User: What is the target, and where does the antibody sit on it?

Target sequence: MTRIIYTVHAKERMAVRGITDQMVHEALEVPDERGIGYGSRTLAYRRFAQGRIKVVYVEEKEQIVVITVMWED

Starting antibody Fv: VH: EVQLVESGGGLVKPGGSLRLSCAASGYTSNNYAIHWVRQAPGKGLEWIGYIRVRNGYTHYNEKFKTRFTISVDKAKNSAYLQMNSLRAEDTAVYYCTRDSQSLDGLLYWGQGTLVTVSS VL: DIQMTQSPSSLSASVGDRVTITCRASEDIILILAWYQQKPGKVPKLLIYDAASLQTGVPSRFSGTGSGTDYTLTISSLQPEDVATYFCQQSFDTPYTFGQGTKLEIK

The predicted pose of the binder on its target:
């Protein structure tokens, strides 16, 4: 089971933007699109009833580090 | 279109109090934070703190935490900065600003309101 | 608190010059860095977010690079309207902090 770690920034953005841990887990597990970001970042997108989110993360050997999360649009 | 308008600046004596207002318009979501940032004349930018509009939670730069209070009135789409025990070094233009929910930066800025603390 | 140090504090350059402004954080901010432009008498304007992402409406001559503690704003060909003070800002951890600013002038 891959461990998910959140930066302090990611937690703040999630709280401000009303994006939940469950939404992030679902986007990482079953994204509707993936992409490549600046500086070794990976992007995962997932649509929910409230809108589509973008999860910015880094994959490590034993864990995923979530850098930030935002609504797309 | 998102607009932010500050008001309430003016001249105040040292030790005095002043409340600044930030009227927000042009959106229907509460998934953002309102930040207060100040700029002393001829100087750089200094972050004071923010308030999460959704639930009223605040976070302050410790430098200001004992003297400054940020609040929000969702019914009026307004945020406030209450400043107490003002000092000459608090003289600055005060901005309210916010992110968008789709990027990590302070995208929308008001025009600023000048606070002058002088005898 | 995360300190942000800009270099240089001021510079003067000619139209068409390539201009670079650097920003150093006192600890790793993992690309959570923005650049702002403040023209004389105006409010700050977001140019770059997340170290390298160009905000909508910002001319493509502006770009951002960097990682870890070291970040750079580049203007590939300076234009007269780029006269401003430029600020970097980290929003990785509170208090969010700005660099002291870089005042850019045209020779």
């Amino acid at each position: 089971m891959t461990r998910i770690i959140y930066t302090v920034h990611a937690k703040e953005r999630m709280a401000v933007r009303g994006i939940t841990d469950q939404m992030v887990h679902e986007a990482l597990e079953v994204p509707d699109e993936r992409g490549i970001g600046y500086g070794s970042r990976t992007l995962a997108y997932r649509r929910f009833a409230q809108g589509r989110i973008k999860v910015v993360y880094v994959e490590e050997k034993e864990q995923i580090v979530v850098i930030t999360v935002m609504w797309e649009d | 279109e998102v607009q932010l308008v500050e008001s309430g600046g003016g001249l105040v004596k040292p030790g005095g109090s002043l409340r600044l207002s930030c009227a927000a318009s042009g959106y229907t979501s509460n998934n953002y934070a309102i930040h207060w940032v100040r700029q002393a004349p001829g100087k750089g930018l200094e972050w004071i703190g923010y308030i999460r509009v959704r639930n009223g939670y605040t976070h302050y730069n410790e430098k200001f935490k004992t003297r400054f209070t940020i609040s929000v009135d969702k019914a009026k789409n307004s945020a406030y900065l209450q400043m107490n025990s003002l000092r000459a070094e608090d003289t600055a233009v005060y901005y309210c600003t916010r992110d968008s929910q789709s990027l990590d930066g302070l995208l929308y800025w008001g025009q600023g309101t000048l606070v002058t603390v002088s005898s | 608190d995360i300190q942000m140090t800009q270099s240089p504090s001021s510079l003067s350059a000619s139209v068409g010059d390539r201009v670079t402004i650097t920003c150093r954080a006192s600890e790793d901010i993992i690309l959570i860095l923005a650049w702002y432009q403040q023209k004389p008498g105006k409010v700050p304007k977001l140019l770059i977010y997340d170290a390298a992402s160009l905000q909508t409406g910002v001319p493509s001559r502006f770009s951002g690079t960097g990682s870890g503690t070291d970040y750079t704003l580049t203007i590939s060909s300076l234009q007269p309207e780029d006269v401003a003070t430029y600020f970097c800002q980290q929003s990785f951890d509170t208090p969010y902090t700005f660099g002291q600013g870089t005042k850019l002038e045209i020779k």

Expert: It is a bacterial DUF4258 domain-containing protein. The site combines a helix bearing His9, Glu12, Arg13, Val16 and Arg17 with strands bearing Tyr38, Arg41, Glu60, Ile67, Thr68 and Trp71. All structures and outcomes here are computed predictions about the interface, not measurements.

HC and LC mark the antibody's heavy and light chains, each numbered sequentially; unprefixed residues are the target's.

User: Would HC Arg54→Tyr/LC Asp93→Tyr bind more weakly than the starting design, or more strongly?

Expert: More weakly, by prediction. LC Tyr93 rests against Val8, but HC Tyr54 loses arginine's hydrogen bond to the Ala15 backbone, and HC Asn31 loses its own to Arg17. Those losses may outweigh the added packing.

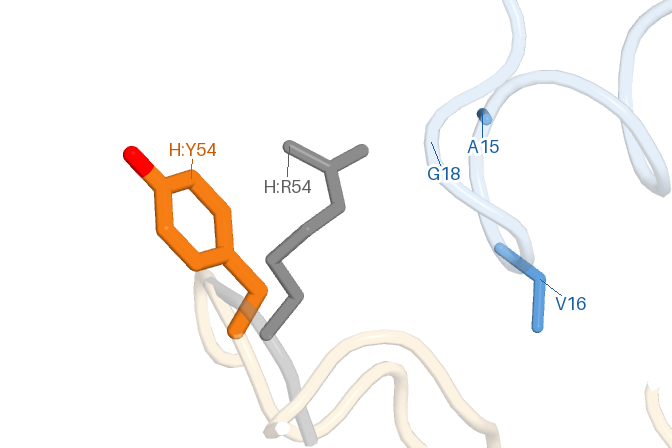
HC Arg54→Tyr near Ala15, Val16 and Gly18, with the old side chain gray, the new orange and the target blue. Dashes in these pictures mark polar contacts in a single prediction; only those that persist from model to model count as bonds in the text.

User: Does HC Asn31→Gly/LC Ile30→Arg make the starting design less sticky?

Expert: No, it is predicted to be stickier, and becomes the best design so far. LC Arg30 trades packing against Thr7 for a salt bridge to Glu60, still touching Ile67. That charge pair plausibly offsets the hydrogen bonds lost from HC positions 31 and 54.

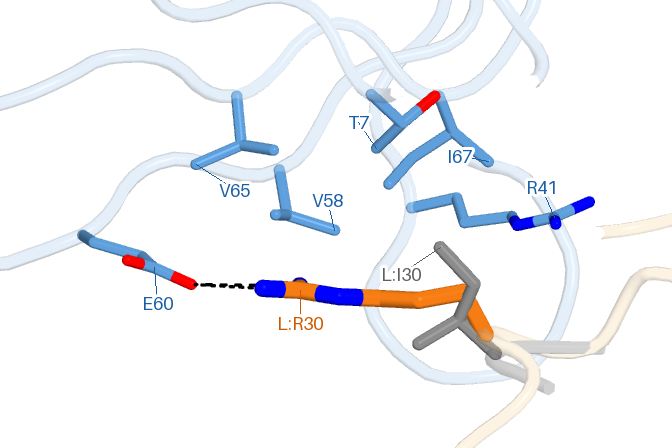
LC Ile30→Arg among Thr7, Arg41, Glu60 and Ile67.

User: True or false: with HC Tyr50→Lys/LC Tyr96→His added, that design no longer binds as well.

Expert: False; predicted binding is about equal, so neither is kept. HC Lys50 turns a hydrogen bond with Glu12 into a salt bridge but sits near positive Arg13, perhaps cancelling the gain. LC His96 loses only a faint Arg13 contact.

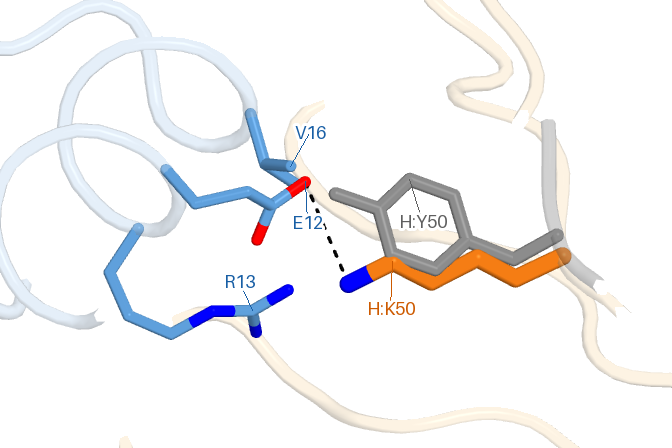
HC Tyr50→Lys beside Glu12, Arg13 and Val16.

User: Is HC Asp104→Ser/LC Ala51→Leu a poorer binder than the best design so far?

Expert: Yes, far poorer in the prediction. HC Asp104 had hydrogen-bonded to His9 and Thr68 and paired with Arg17, while LC Ala51 grazed Tyr38. The variant cannot be placed reliably, so the cause is uncertain.

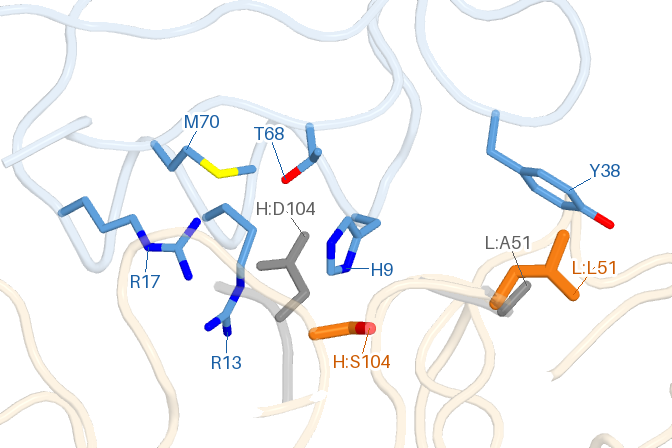
HC Asp104→Ser/LC Ala51→Leu laid onto the earlier pose, near His9, Arg17, Tyr38 and Thr68.

User: Is binding impaired by LC Asp50→Asn/LC Phe92→Val?

Expert: Yes, predicted binding is impaired. LC Phe92 lay against Thr7 and His9, whereas the smaller valine hardly reaches His9, and LC Arg30 loses Glu60. Both losses may matter; LC position 50 makes little contact either way.

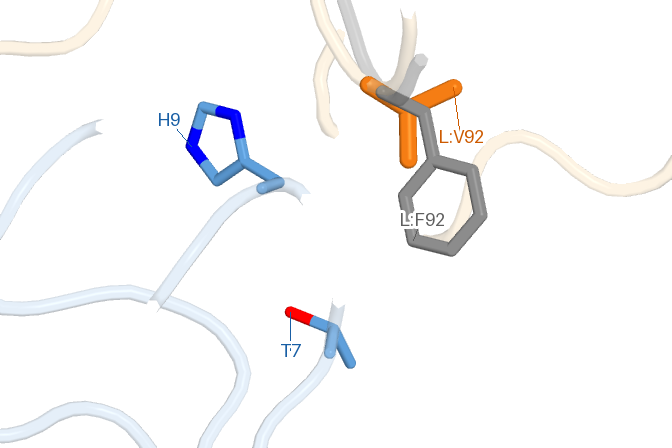
LC Phe92→Val beside Thr7 and His9.

User: Would HC Gly31→Arg/HC Arg54→Asn weaken binding or strengthen it?

Expert: Probably neither; the predictions are roughly equal, and neither is kept. HC Arg31 reaches beyond glycine to pack against Arg17 and Trp71 and bond to the Gln50 backbone. HC Asn54 gives up a bond to the Arg17 backbone, possibly an even trade.

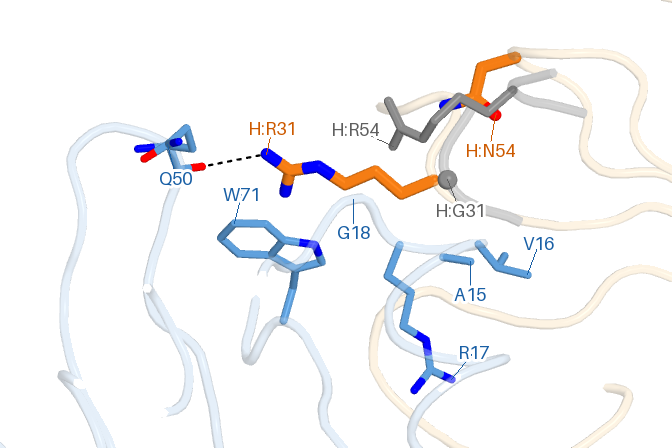
HC Gly31→Arg/HC Arg54→Asn near Arg17, Gln50 and Trp71.

User: With HC Arg54→Asn/LC Leu31→Gly, does the antibody become less sticky?

Expert: Yes, less sticky as modelled. The Arg17 backbone bond goes again, and LC Gly31 lacks the side chain that lay against Tyr38 and Arg41. LC Phe92 also leaves His9, so thinner packing is a likely contributor.

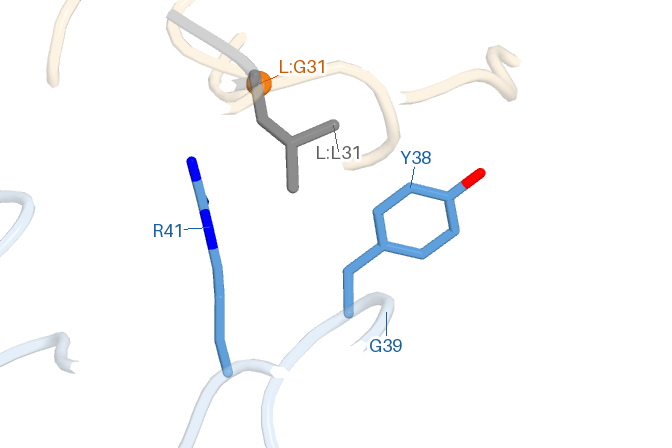
LC Leu31→Gly beside Tyr38, Gly39 and Arg41.

User: True or false: HC Asp104→Tyr/LC Ser91→Arg binds less well than the best design so far.

Expert: True, it is expected to bind far less well. Both original residues hydrogen-bonded to His9. Bulky replacements might crowd this spot, with arginine adding unwelcome positive charge, but there is no dependable structure to confirm it.

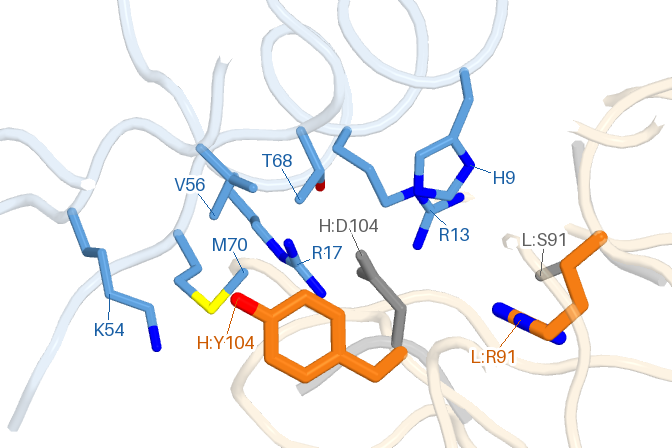
HC Asp104→Tyr/LC Ser91→Arg laid onto the earlier pose, near His9, Arg13, Arg17 and Thr68.

User: Does HC Gly31→Tyr/HC Asp99→Glu give a poorer binder?

Expert: No, a better predicted binder, and both mutations carry forward. HC Asp99 paired only with Arg13; the longer glutamate bridges Arg13 and Arg17. HC Tyr31 covers Arg17 and Gly18, where glycine offered little. Arg13 also gains bonds from HC Asp104, LC Ser91 and LC Tyr96, so packing and charge pairing may both help.

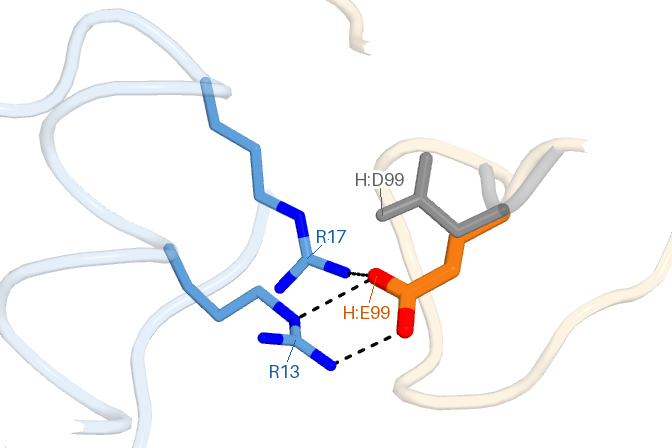
HC Asp99→Glu with Arg13 and Arg17.

User: Does HC Ser100→Gln/LC Ala51→Leu impair this new design's binding?

Expert: Yes, severely, according to the prediction. HC position 100 keeps its backbone bond to Arg17, and LC Leu51 meets Tyr38 more fully than alanine did. The contacts do not explain the drop.

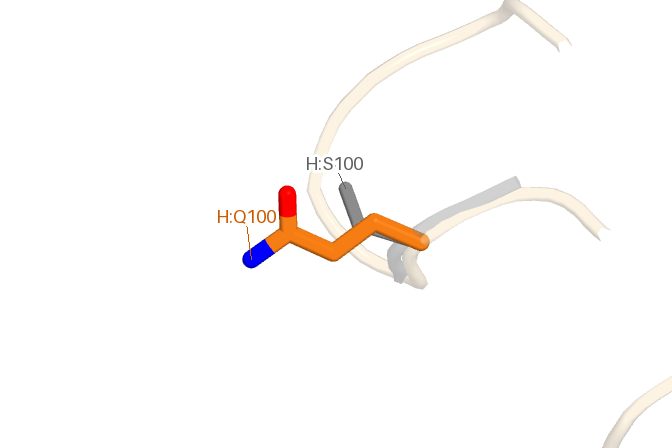
HC Ser100→Gln, with no target residue near enough to draw.

User: Would HC Arg52→His/HC Ser100→Gly bind more weakly or more strongly?

Expert: Weaker binding is expected. HC His52 lies against Ala15 and Val16 but forfeits the Glu12 salt bridge. Backbone bonds from HC position 100 to Arg17 and HC Gln101 to Trp71 also vanish, perhaps because glycine loosens the loop.

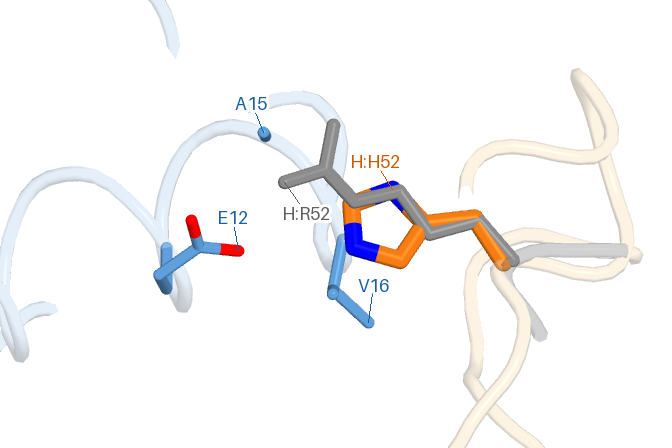
HC Arg52→His beside Glu12, Ala15 and Val16.

User: Is the antibody less sticky with HC Tyr32→Gly/HC Ser102→Asp?

Expert: Yes, it is computed to be less sticky. HC Gly32 gains a backbone bond to Val16, but HC Asp102 loses serine's hydrogen bond to Asp73, possibly through charge repulsion. Arg13 and Arg17 each lose a salt bridge too. Which change matters is unclear.

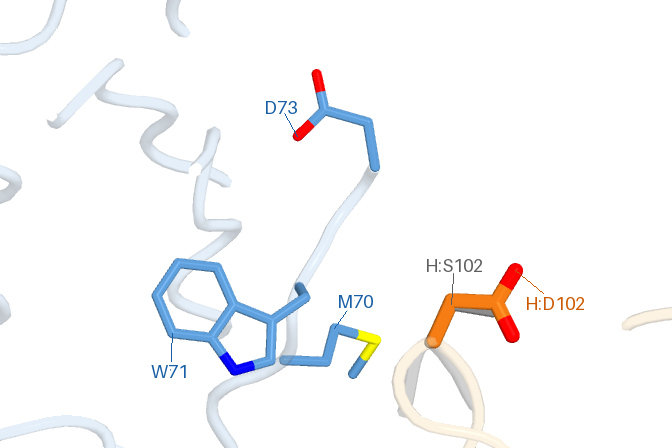
HC Ser102→Asp near Met70, Trp71 and Asp73.

User: True or false: HC Ser102→Gly/LC Arg30→Ile falls short of the best design so far.

Expert: True, predicted binding declines. Glycine cannot keep the bond to Asp73, and isoleucine retains the Arg41 and Ile67 contacts but not the Glu60 salt bridge. Together, these polar links appear useful.

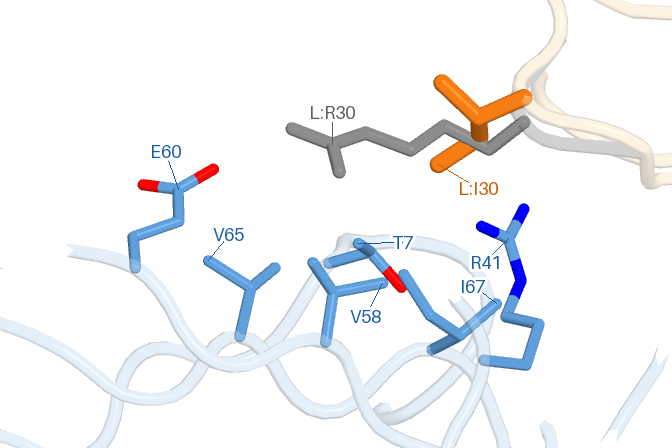
LC Arg30→Ile among Arg41, Glu60 and Ile67.

User: Is HC Glu99→Leu/LC Leu31→Ile a poorer binder?

Expert: Yes, much poorer as modelled. LC Ile31 preserves the packing against Tyr38 and Arg41, while HC Leu99 touches Arg13 but loses both salt bridges. The missing negative charge is the likelier cause, though it is not tested alone.

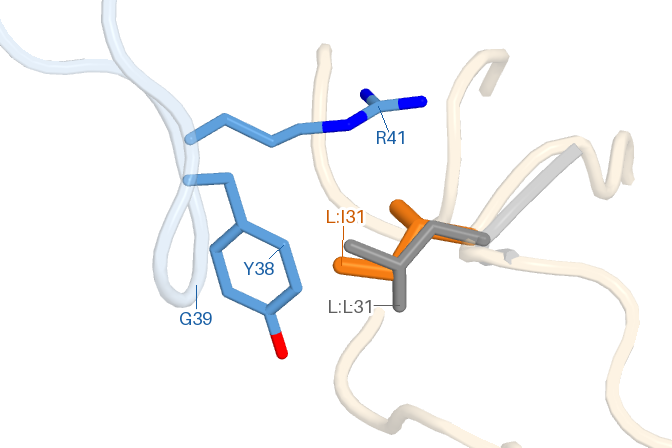
LC Leu31→Ile beside Tyr38, Gly39 and Arg41.

User: Is binding impaired by HC Ser102→Asp/LC Ser91→Gln?

Expert: No, predicted binding is preserved, though neither mutation is kept. LC Gln91 retains the backbone bond to His9, and LC Asp93 now meets Val8. Yet the Asp73 bond and several links to Arg13 and Arg17 disappear, so the contacts do not readily explain the tie.

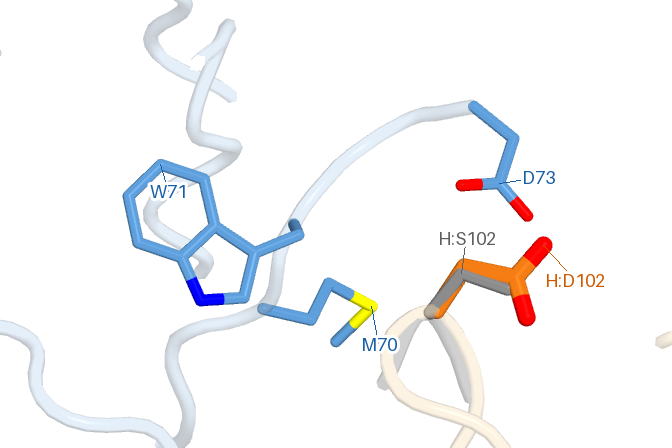
HC Ser102→Asp beside Met70, Trp71 and Asp73.

User: Would HC Glu99→Lys/HC Ser102→Tyr make binding weaker or stronger?

Expert: Far weaker, the prediction says. HC Lys99 replaces two salt bridges with a positive charge beside Arg13, which also loses two hydrogen bonds. HC Tyr102 swaps its Asp73 bond for packing along Trp71, Glu72 and Asp73, apparently too little to compensate.

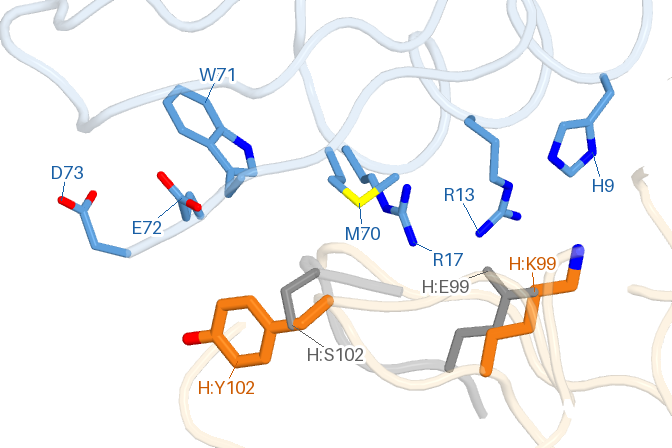
HC Glu99→Lys/HC Ser102→Tyr near Arg13, Arg17, Trp71 and Asp73.

User: Does HC Asp104→Asn/LC Tyr96→Glu leave the antibody less sticky?

Expert: No, stickier by prediction, and both are kept. HC Asn104 gives up aspartate's salt bridges but hydrogen-bonds to His9, Arg17 and Thr68. LC Glu96 turns a hydrogen bond with Arg13 into a salt bridge. The pair seems to relocate a negative charge while preserving most of the polar network.

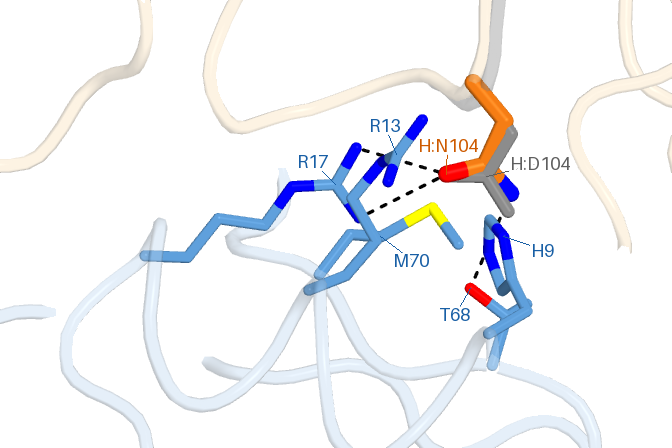
HC Asp104→Asn among His9, Arg13, Arg17 and Thr68.

User: Which design is best overall?

Expert: That one, predicted to bind far better than the start, with a confidently modelled interface. It carries HC Asn31→Tyr/HC Asp99→Glu/HC Asp104→Asn/LC Ile30→Arg/LC Tyr96→Glu.

Final sequence: VH: EVQLVESGGGLVKPGGSLRLSCAASGYTSNYYAIHWVRQAPGKGLEWIGYIRVRNGYTHYNEKFKTRFTISVDKAKNSAYLQMNSLRAEDTAVYYCTRESQSLNGLLYWGQGTLVTVSS VL: DIQMTQSPSSLSASVGDRVTITCRASEDIRLILAWYQQKPGKVPKLLIYDAASLQTGVPSRFSGTGSGTDYTLTISSLQPEDVATYFCQQSFDTPETFGQGTKLEIK

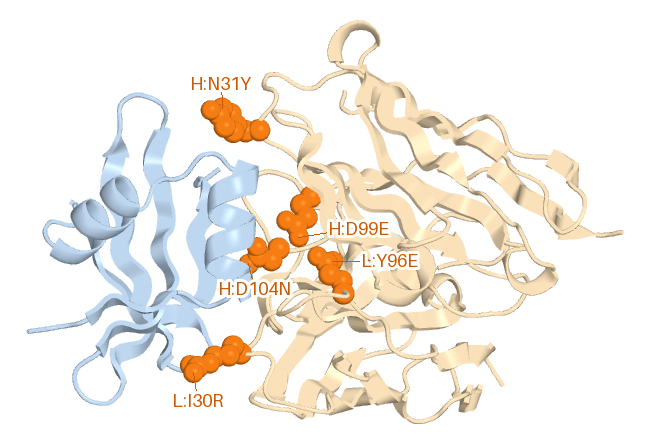
The final complex, with the target pale blue, the antibody pale orange and side chains differing from the start as orange spheres.

User: What does this target want from a binder?

Expert: The predictions favor acidic side chains facing Arg13 and Arg17: HC Glu99 reaches both, supported by LC Glu96 at Arg13. At HC position 104 they favor a compact hydrogen-bonding partner for His9 and Thr68, either aspartate or, alongside LC Glu96, asparagine.

Around that core, they favor positive LC Arg30 opposite Glu60, aromatic HC Tyr31 over Arg17, and hydrophobic LC Leu31, LC Ile32 and LC Phe92 against Tyr38, Ile67 and Thr7, respectively.

Because the mutations come in pairs, individual blame is an inference. Still, the predictions argue against trimming packing side chains, and most strongly against designs with leucine or lysine at HC position 99, serine or tyrosine at HC position 104, or leucine at LC position 51.